# Mutating a minibinder against an Ig-like domain-containing protein

The target is an Ig-like domain-containing protein from Percomorphaceae.

Target sequence: MASFSPLFPGLTAGDSISPDQDQLTGTEGKSVTMKCNYQTNYSHPWLYWYKQESDIQAPQFILWKGAKNSTRELIPDKQYESRTTDTSTELIIRELTLADTALYYCALETAQ

Starting binder sequence: PLSEYEVLELKNEIREIAKKYKNIEVVALVGRDGNGIYYFGLEVYVYDEDEDEDDYELYEELEEVETEEDLLKIKNFFLKIVKEQ

Computed backbone of the complex, before any changes:
């Protein structure tokens, strides 16, 4: 059915982020949860999730969600949810369809 | 309608201006969703003169942007904050 392969884009200096698994599969109509683990000493990190449907298309923004002391989020599409901890971020995709088959990647941003 | 260039140029401009102030840190976020809608997130951390990392003011905007006027509002929001420094 739907297949998901998280990738992670660039990292801020001195920080790290990596996917928990490199492939996940889901069933239409069900939910799937992807997880990335991260490490930073910064107290107000932001975690991002993006979707890439093909290698010739630009990545599509899905959501931003803060972690640690950052409590804000921007998740425009209700099909998506996110949970963050001090060391992880999750993307939850509800009501899967074949259109959700894509590469998903996570990223970490700290202040400049 | 907005172009990717315009949105990214504002992000870069804000970051470059912020570098001129030692007491200001910014987080500038740009995203475009699957429907072609752009989002801009801006957090501005302003530290006081003693540079205590626990003593700062936070100003933030996290919103959808559709027009050049929307970008100008974000730019003016930022410029007002730095003008007071």
């Amino acid at each position: 059915m739907a297949s998901f392969s998280p990738l992670f884009p660039g990292l801020t200096a001195g920080d790290s982020i990596s996917p928990d698994q490199d492939q996940l599969t889901g069933t239409e109509g069900k939910s799937v949860t992807m997880k990335c683990n991260y490490q930073t000493n910064y107290s107000h990190p932001w975690l991002y999730w993006y979707k890439q449907e093909s290698d010739i298309q630009a990545p599509q923004f899905i959501l931003w969600k803060g972690a640690k002391n950052s409590t804000r989020e921007l998740i425009p599409d209700k099909q998506y949810e996110s949970r963050t901890t001090d060391t992880s971020t999750e993307l939850i995709i509800r009501e899967l369809t074949l259109a959700d088959t894509a590469l998903y990647y996570c990223a970490l941003e700290t202040a400049q | 309608p907005l172009s990717e260039y315009e949105v990214l140029e504002l992000k870069n401009e804000i970051r470059e201006i912020a570098k001129k102030y030692k007491n200001i840190e910014v987080v500038a976020l740009v995203g475009r969703d699957g429907n072609g809608i752009y989002y801009f997130g801006l957090e501005v951390y302003v530290y006081d003169e003693d540079e205590d990392e626990d003593d700062y003011e936070l100003y933030e905007e996290l919103e959808e942007v559709e027009t050049e006027e929307d970008l100008l509002k974000i730019k003016n929001f930022f410029l007002k904050i730095v003008k007071e420094q």

None of these binders has been made or tested: structures and binding effects alike are computed predictions.

## Design 1: E60K

Glu60, on the binder's third strand, rests against target Arg72 and forms a salt bridge with it. In the prediction, E60K strongly destabilizes the complex.

The variant cannot be placed reliably on the target. The likely reason is charge reversal: lysine puts a positive group beside a positive arginine, turning attraction into repulsion. The starting binder remains the best design so far.

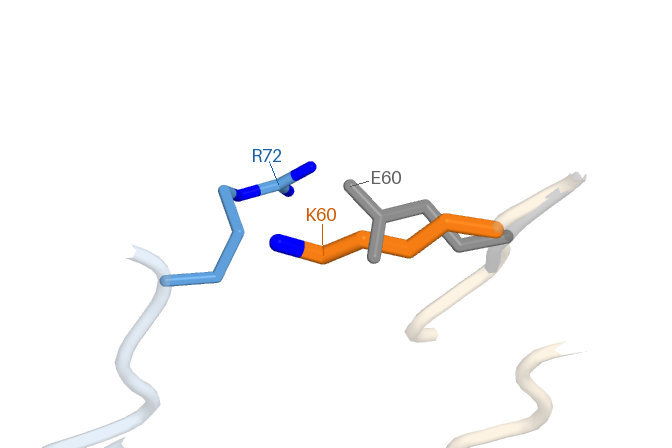
E60K is overlaid on the earlier pose beside target Arg72, with the old side chain gray, the new one orange and the target's residue blue. Only one of the repeated predictions is pictured each time, with dashes for its possible hydrogen bonds; only those that persist from model to model count as bonds in the text.

## Design 2: E25A

Glu25, on the binder's first strand, lies against target Gln112. The predicted verdict on E25A is reduced binding, and the mutation is dropped.

No dependable model of the complex emerges. Alanine removes both a negative charge and most of the side chain, and either loss could be responsible.

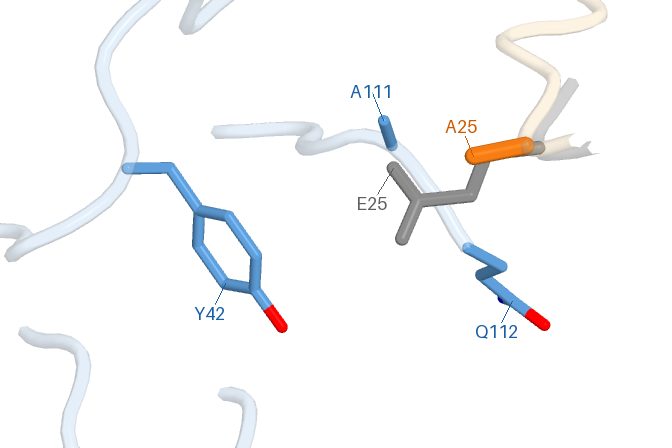
E25A is shown with target Tyr42, Ala111 and Gln112.

## Design 3: E43N

Glu43, on the binder's second strand, packs against target Trp46 and hydrogen-bonds to it. Variant E43N is modelled as a compromised binder and is set aside.

Asn43 still touches the tryptophan but loses the hydrogen bond, and a backbone hydrogen bond between binder Val26 and target Gln112 also disappears. Asparagine is shorter than glutamate and neutral, so the cost could lie in reach or in charge.

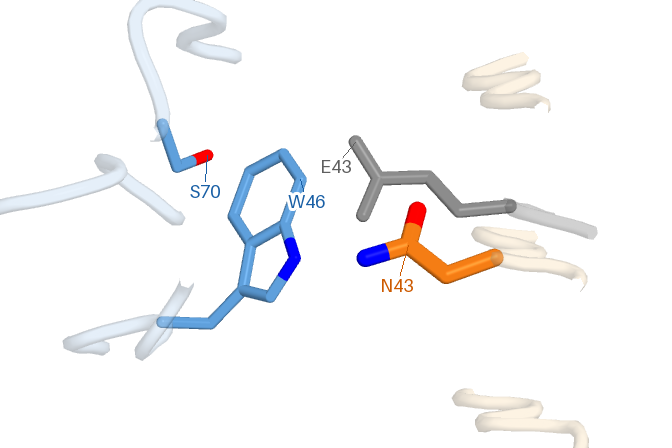
E43N is shown with target Trp46 and Ser70.

## Design 4: E25D and Y56M

Binder Glu25 touches target Gln112, while Tyr56, on the binder's third strand, leans on target His44. In predicted binding, E25D with Y56M versus the best design so far is about a tie, so neither is kept.

Asp25 shifts to target Ala111, and Met56 makes no lasting contact. Unless the two mutations offset each other, a shorter acid seems adequate at position 25 and the ring at position 56 dispensable.

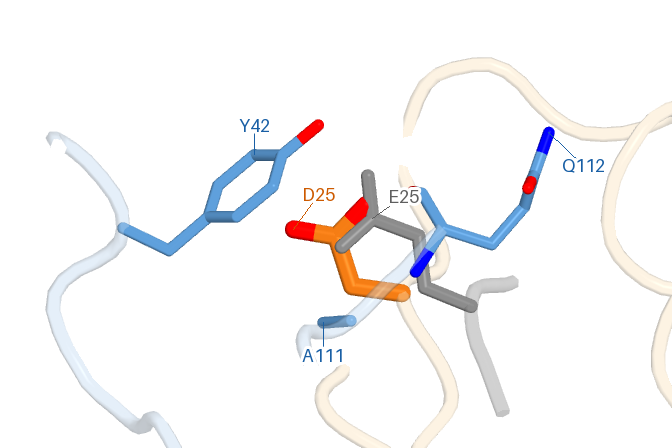
E25D appears beside target Tyr42, Ala111 and Gln112.

## Design 5: E25Y and Y45H

This pair replaces binder Glu25, next to target Gln112, and Tyr45, which reaches from the binder's second strand to target His44. The computed outcome of E25Y with Y45H is a less stable complex, and both are dropped.

Both new residues keep the old partners, and His45 adds a hydrogen bond to target Tyr42. Elsewhere, binder Leu62 loses contact with target Trp46. The new bond apparently fails to repay what is lost, though neither mutation can be singled out.

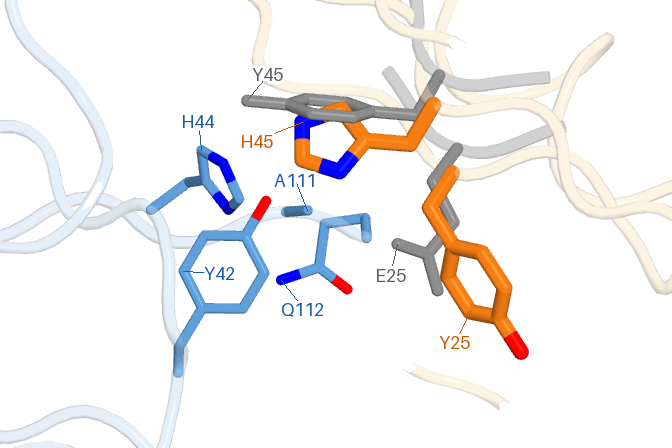
Y45H and E25Y are shown with target Tyr42, His44, Ala111 and Gln112.

## Design 6: E43R and E60Y

Two binder acids change together: Glu43, hydrogen-bonded to target Trp46, and Glu60, paired with target Arg72. The predicted verdict on E43R with E60Y is greatly reduced binding, so the pair is discarded.

The binder's position becomes uncertain. Removing two negative charges and adding a positive one near target Arg72 plausibly causes repulsion, although the bulk of tyrosine may also contribute.

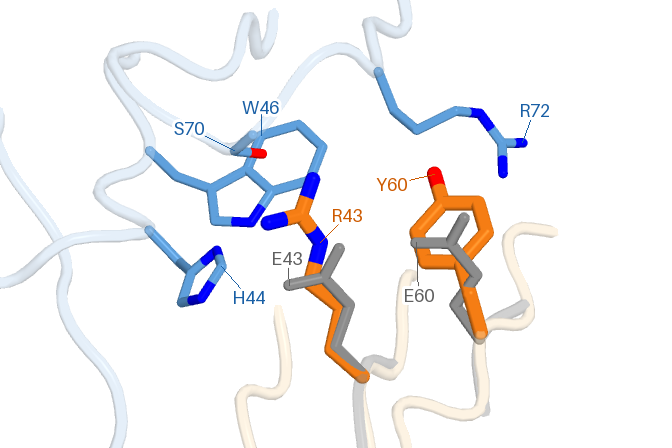
E43R and E60Y are overlaid on the earlier pose, with target His44, Trp46, Ser70 and Arg72.

## Design 7: E60D

This mutation shortens binder Glu60, the salt-bridge partner of target Arg72, by one methylene group. Variant E60D is predicted to bind about as well as the best design so far and is not adopted.

Asp60 keeps the salt bridge but no longer packs against the arginine, and binder Glu25 slips off target Gln112. The retained charge seems sufficient despite the lost packing.

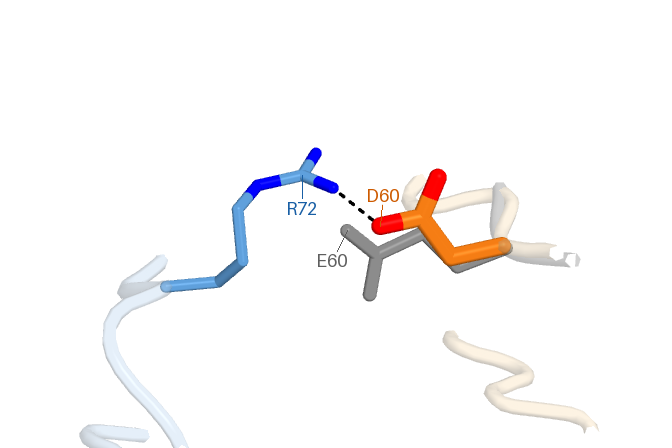
E60D is shown beside target Arg72.

## Design 8: V27L and D33G

On the binder's first strand, Val27 sits against target Trp46 and Ala111, while Asp33 only grazes target Gln60 and Phe61. In predicted binding, the best design so far holds a large advantage over V27L with D33G.

The new contacts cannot be assigned. Leucine may crowd a space that suits valine, or glycine may loosen the strand; both give up something the original residue offers in shape or rigidity.

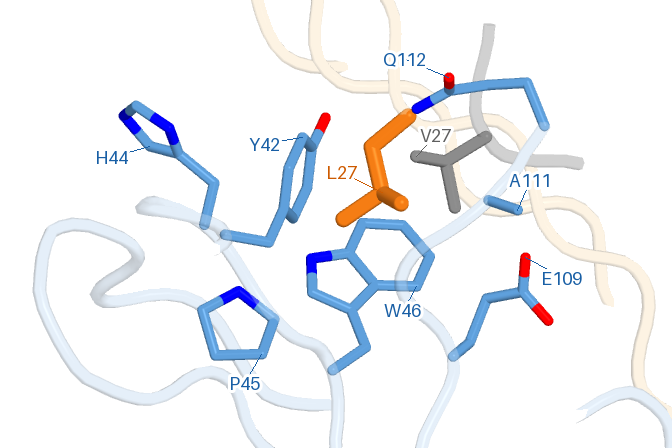
V27L is shown among target residues including Trp46, Glu109 and Ala111.

## Design 9: F40D and Y45W

On the binder's second strand, Phe40 brushes target Trp64 and Tyr45 rests on target His44. F40D with Y45W is predicted to destabilize the complex severely, and neither is kept.

The model settles on no clear arrangement. Phe40 makes so little contact that it may mainly support the binder's own fold, a job aspartate would do poorly. The larger ring at position 45 could also be at fault.

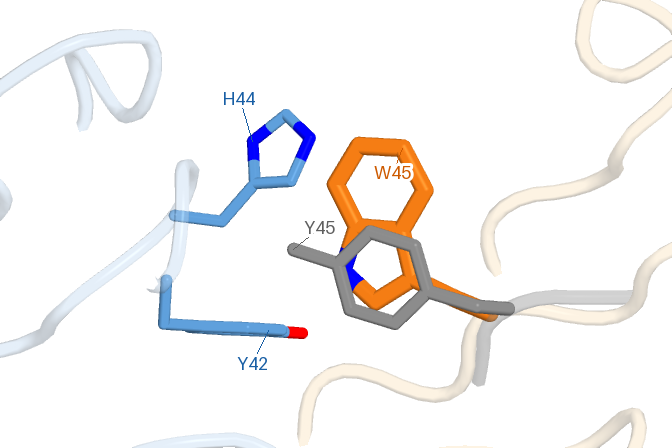
Y45W is overlaid on the earlier pose beside target Tyr42 and His44.

## Design 10: G31W

Gly31, on the binder's first strand, makes glancing contact with target Phe61 and Trp64. The computed verdict on G31W is sharply reduced binding, so glycine stays.

There is no trustworthy pose to inspect. Glycine probably lets the backbone approach the target's aromatic rings, leaving no room for tryptophan. A position with little contact need not have space to fill.

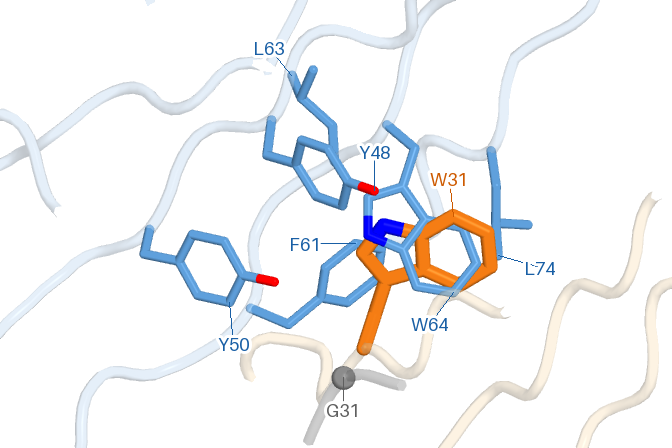
G31W is overlaid on the earlier pose among target residues including Tyr48, Phe61 and Trp64.

## Design 11: Y56F

Binder Tyr56 leans on target His44, and this mutation removes only its hydroxyl. Variant Y56F is modelled as roughly equivalent to the best design so far and is not carried forward.

Phe56 makes the same contact. Together with the earlier tie involving methionine, this suggests a tolerant position where the hydroxyl adds little.

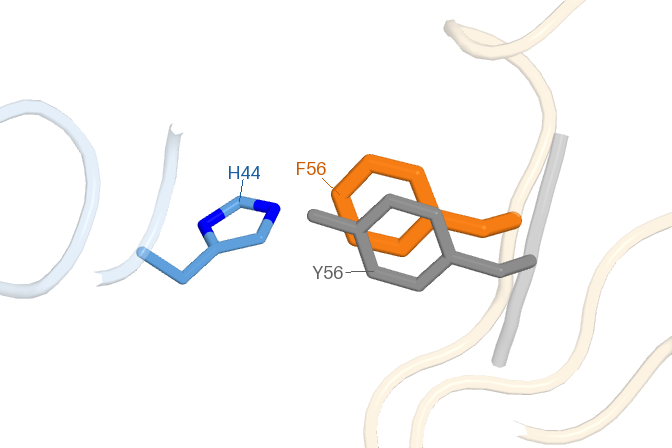
Y56F is shown beside target His44.

## Design 12: E43D

Binder Glu43, which touches and hydrogen-bonds to target Trp46, becomes a shorter acid. In predicted binding, E43D versus the best design so far is essentially a tie, and glutamate stays.

Asp43 trades the tryptophan contacts for a salt bridge with target Arg72. Binder Glu25 and Leu62 also lose touch with target Gln112 and Trp46, respectively. Since the similarly sized but neutral asparagine fares worse, charge probably matters more here than length.

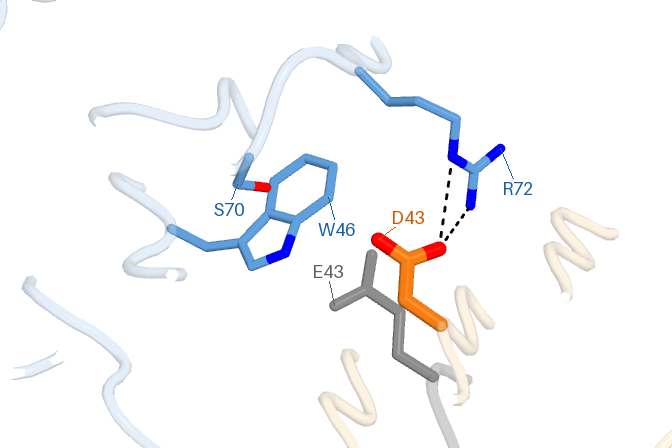
E43D appears with target Trp46, Ser70 and Arg72.

## Design 13: G34M and G41N

Gly34, in a binder loop, skims target Gln60, and Gly41, on the binder's second strand, lightly touches target Trp64. The predicted outcome of G34M with G41N is a much less stable complex, so both glycines remain.

No convincing binding geometry is found. Glycine fits tight spaces and allows backbone angles that other residues resist, so either mutation could introduce a clash or strain.

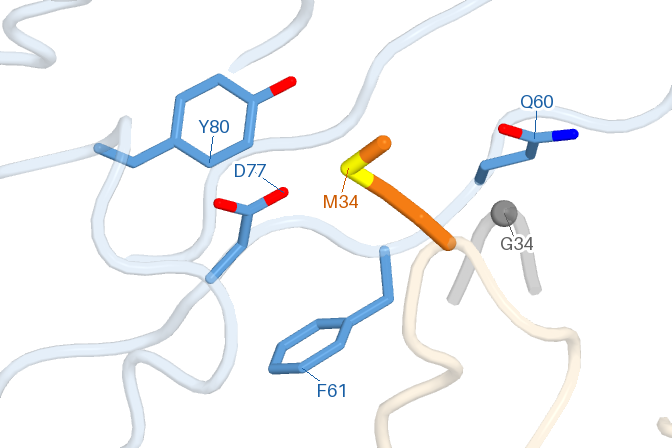
G34M is shown with target Gln60, Phe61, Asp77 and Tyr80.

## Design 14: E60I

Here a hydrophobic residue replaces binder Glu60, the acid paired with target Arg72. The predicted verdict on E60I is about unchanged binding, and it is not adopted.

Ile60 lies against the arginine without a salt bridge, and the backbone bond from binder Val26 to target Gln112 is lost. Packing can apparently stand in for charge pairing, which suggests that lysine's problem is repulsion more than the missing bridge.

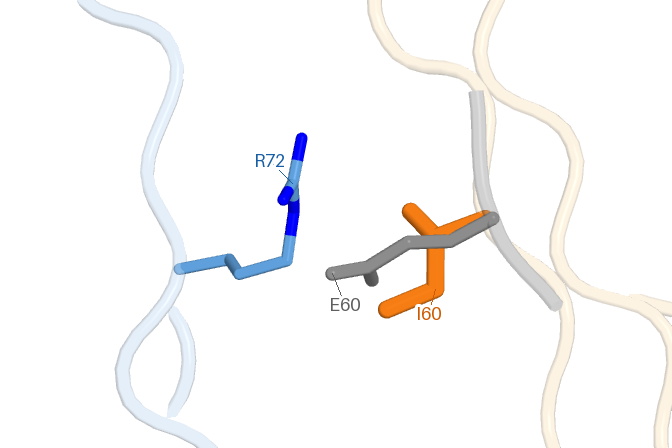
E60I is shown beside target Arg72.

## Design 15: E60H

Binder Glu60, which both packs and pairs with target Arg72, now becomes a small, mostly neutral aromatic residue. Variant E60H is predicted to be an improved binder. It becomes the best design so far and is carried forward.

His60 rests against the arginine, which gains a salt bridge to binder Glu43, while binder Glu25 leaves target Gln112. The likely benefit is a division of labour: one residue offers the arginine a ring, and another supplies the negative charge.

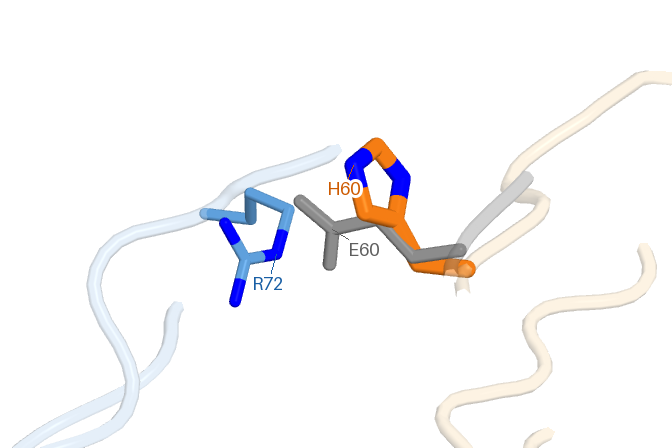
E60H is shown beside target Arg72.

## Design 16: L29I and V30L

On the binder's first strand, Leu29 nestles among target Trp46, Tyr48, Trp64 and Glu109, while Val30 grazes target Tyr48, Tyr50 and Trp64. Against L29I with V30L, the best design so far has a large advantage in predicted binding.

The variant's placement is unresolved. Isoleucine branches closer to the backbone than leucine and may fit the aromatic cluster poorly, or the larger residue at position 30 may disturb packing. Even conservative mutations change shape.

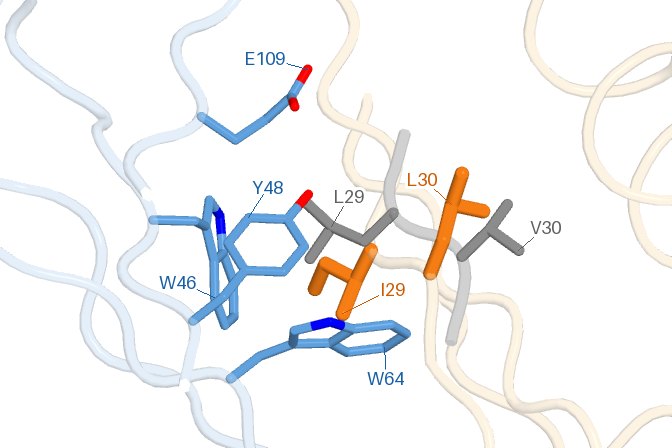
L29I and V30L are overlaid on the earlier pose, with target Trp46, Tyr48, Trp64 and Glu109.

## Design 17: K11R and F40H

Lys11, on the binder's first helix, has marginal contact with target Pro9 and Glu109, as binder Phe40 does with target Trp64. K11R with F40H greatly destabilizes the modelled complex and is discarded.

No reliable contacts are available to explain this. Both designs that make Phe40 more polar fare badly, which would fit a structural role, but each carries a second mutation.

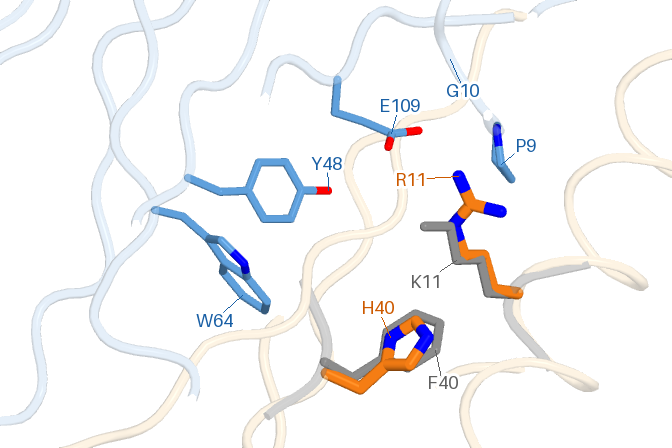
K11R and F40H are overlaid on the earlier pose, with target residues including Pro9, Trp64 and Glu109.

## Design 18: L29K and R32P

Binder Leu29 sits in the target's aromatic cluster, and Arg32, on the same strand, forms a backbone-to-backbone hydrogen bond with target Phe61. The predicted verdict on L29K with R32P is far weaker binding, and neither is kept.

The complex has no well-defined arrangement. Lysine would bury a charge among rings, while proline lacks a backbone NH and tends to distort strands. Either could be enough.

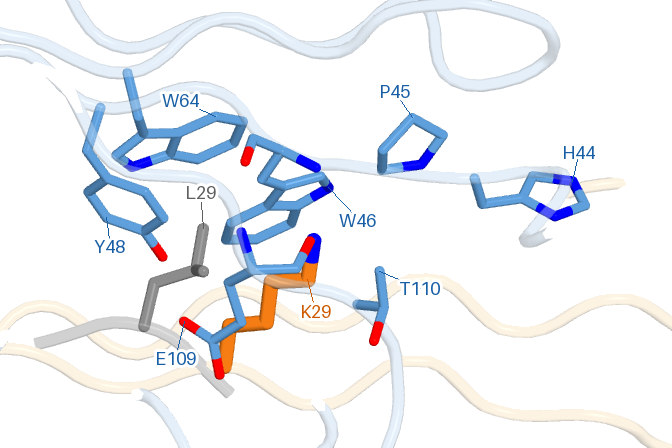
L29K is shown among target residues including Trp46, Tyr48, Trp64 and Glu109.

## Design 19: V26G and L58S

Val26, on the binder's first strand, shares a backbone hydrogen bond with target Gln112, and Leu58, on its third strand, touches target Arg72. The variant with V26G and L58S is predicted to be an improved binder, and both mutations are kept.

Gly26 only brushes target Ala111, and Ser58 has no persistent contact. Binder Leu62 moves from target Trp46 onto target Trp64 and Leu74. Binder Leu29 leaves target Glu109, and binder Glu43 loses its hydrogen bond to target Trp46. The binder may settle into a better fit, but these contacts do not clearly explain the gain, and neither mutation can be credited alone.

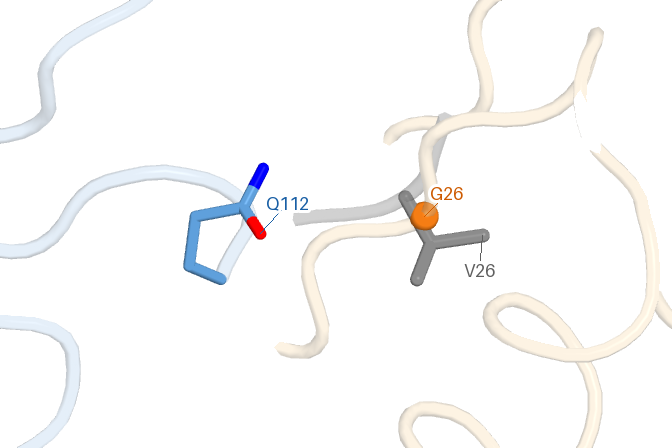
V26G is shown beside target Gln112.

## The binder with V26G, L58S and E60H

The best design overall carries V26G, L58S and E60H. It is predicted to bind far better than the starting binder, and its interface is modelled with confidence.

Final sequence: PLSEYEVLELKNEIREIAKKYKNIEGVALVGRDGNGIYYFGLEVYVYDEDEDEDDYESYHELEEVETEEDLLKIKNFFLKIVKEQ

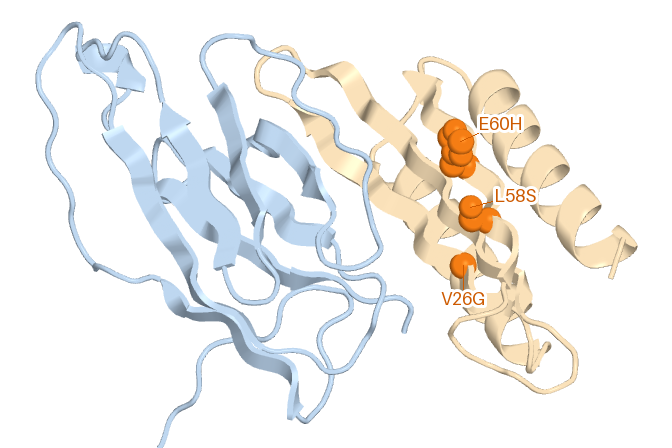
The whole final complex is shown with the target pale blue, the binder pale orange and the side chains that differ from the start as orange spheres.

## What this target wants from a binder

The predictions favor a closely fitted hydrophobic centre. Binder Leu29 meets target Trp46, Tyr48 and Trp64; binder Tyr39 covers target Phe61, Trp64, Leu74 and Pro76; and binder Leu62 adds packing on target Trp64 and Leu74. Around them, binder Val27 touches target Ala111, binder Arg32 bonds to the backbone of target Phe61, and binder Lys11 pairs with target Glu109. Binder Tyr45 and Tyr56 both contact target His44, with position 56 appearing tolerant.

Near target Arg72, they favor an acid at binder position 43 and histidine at 60, and disfavor positive charge. Glycine at binder position 26 and serine at 58 are favored as a pair.

The clearest things to avoid in the binder are lysine at 60, tryptophan at 31, asparagine at 43 and alanine at 25. Paired mutations also argue, less directly, against reshaping Val27, Leu29 or Val30, putting proline at 32, making Phe40 polar, or adding side chains at Gly34 and Gly41.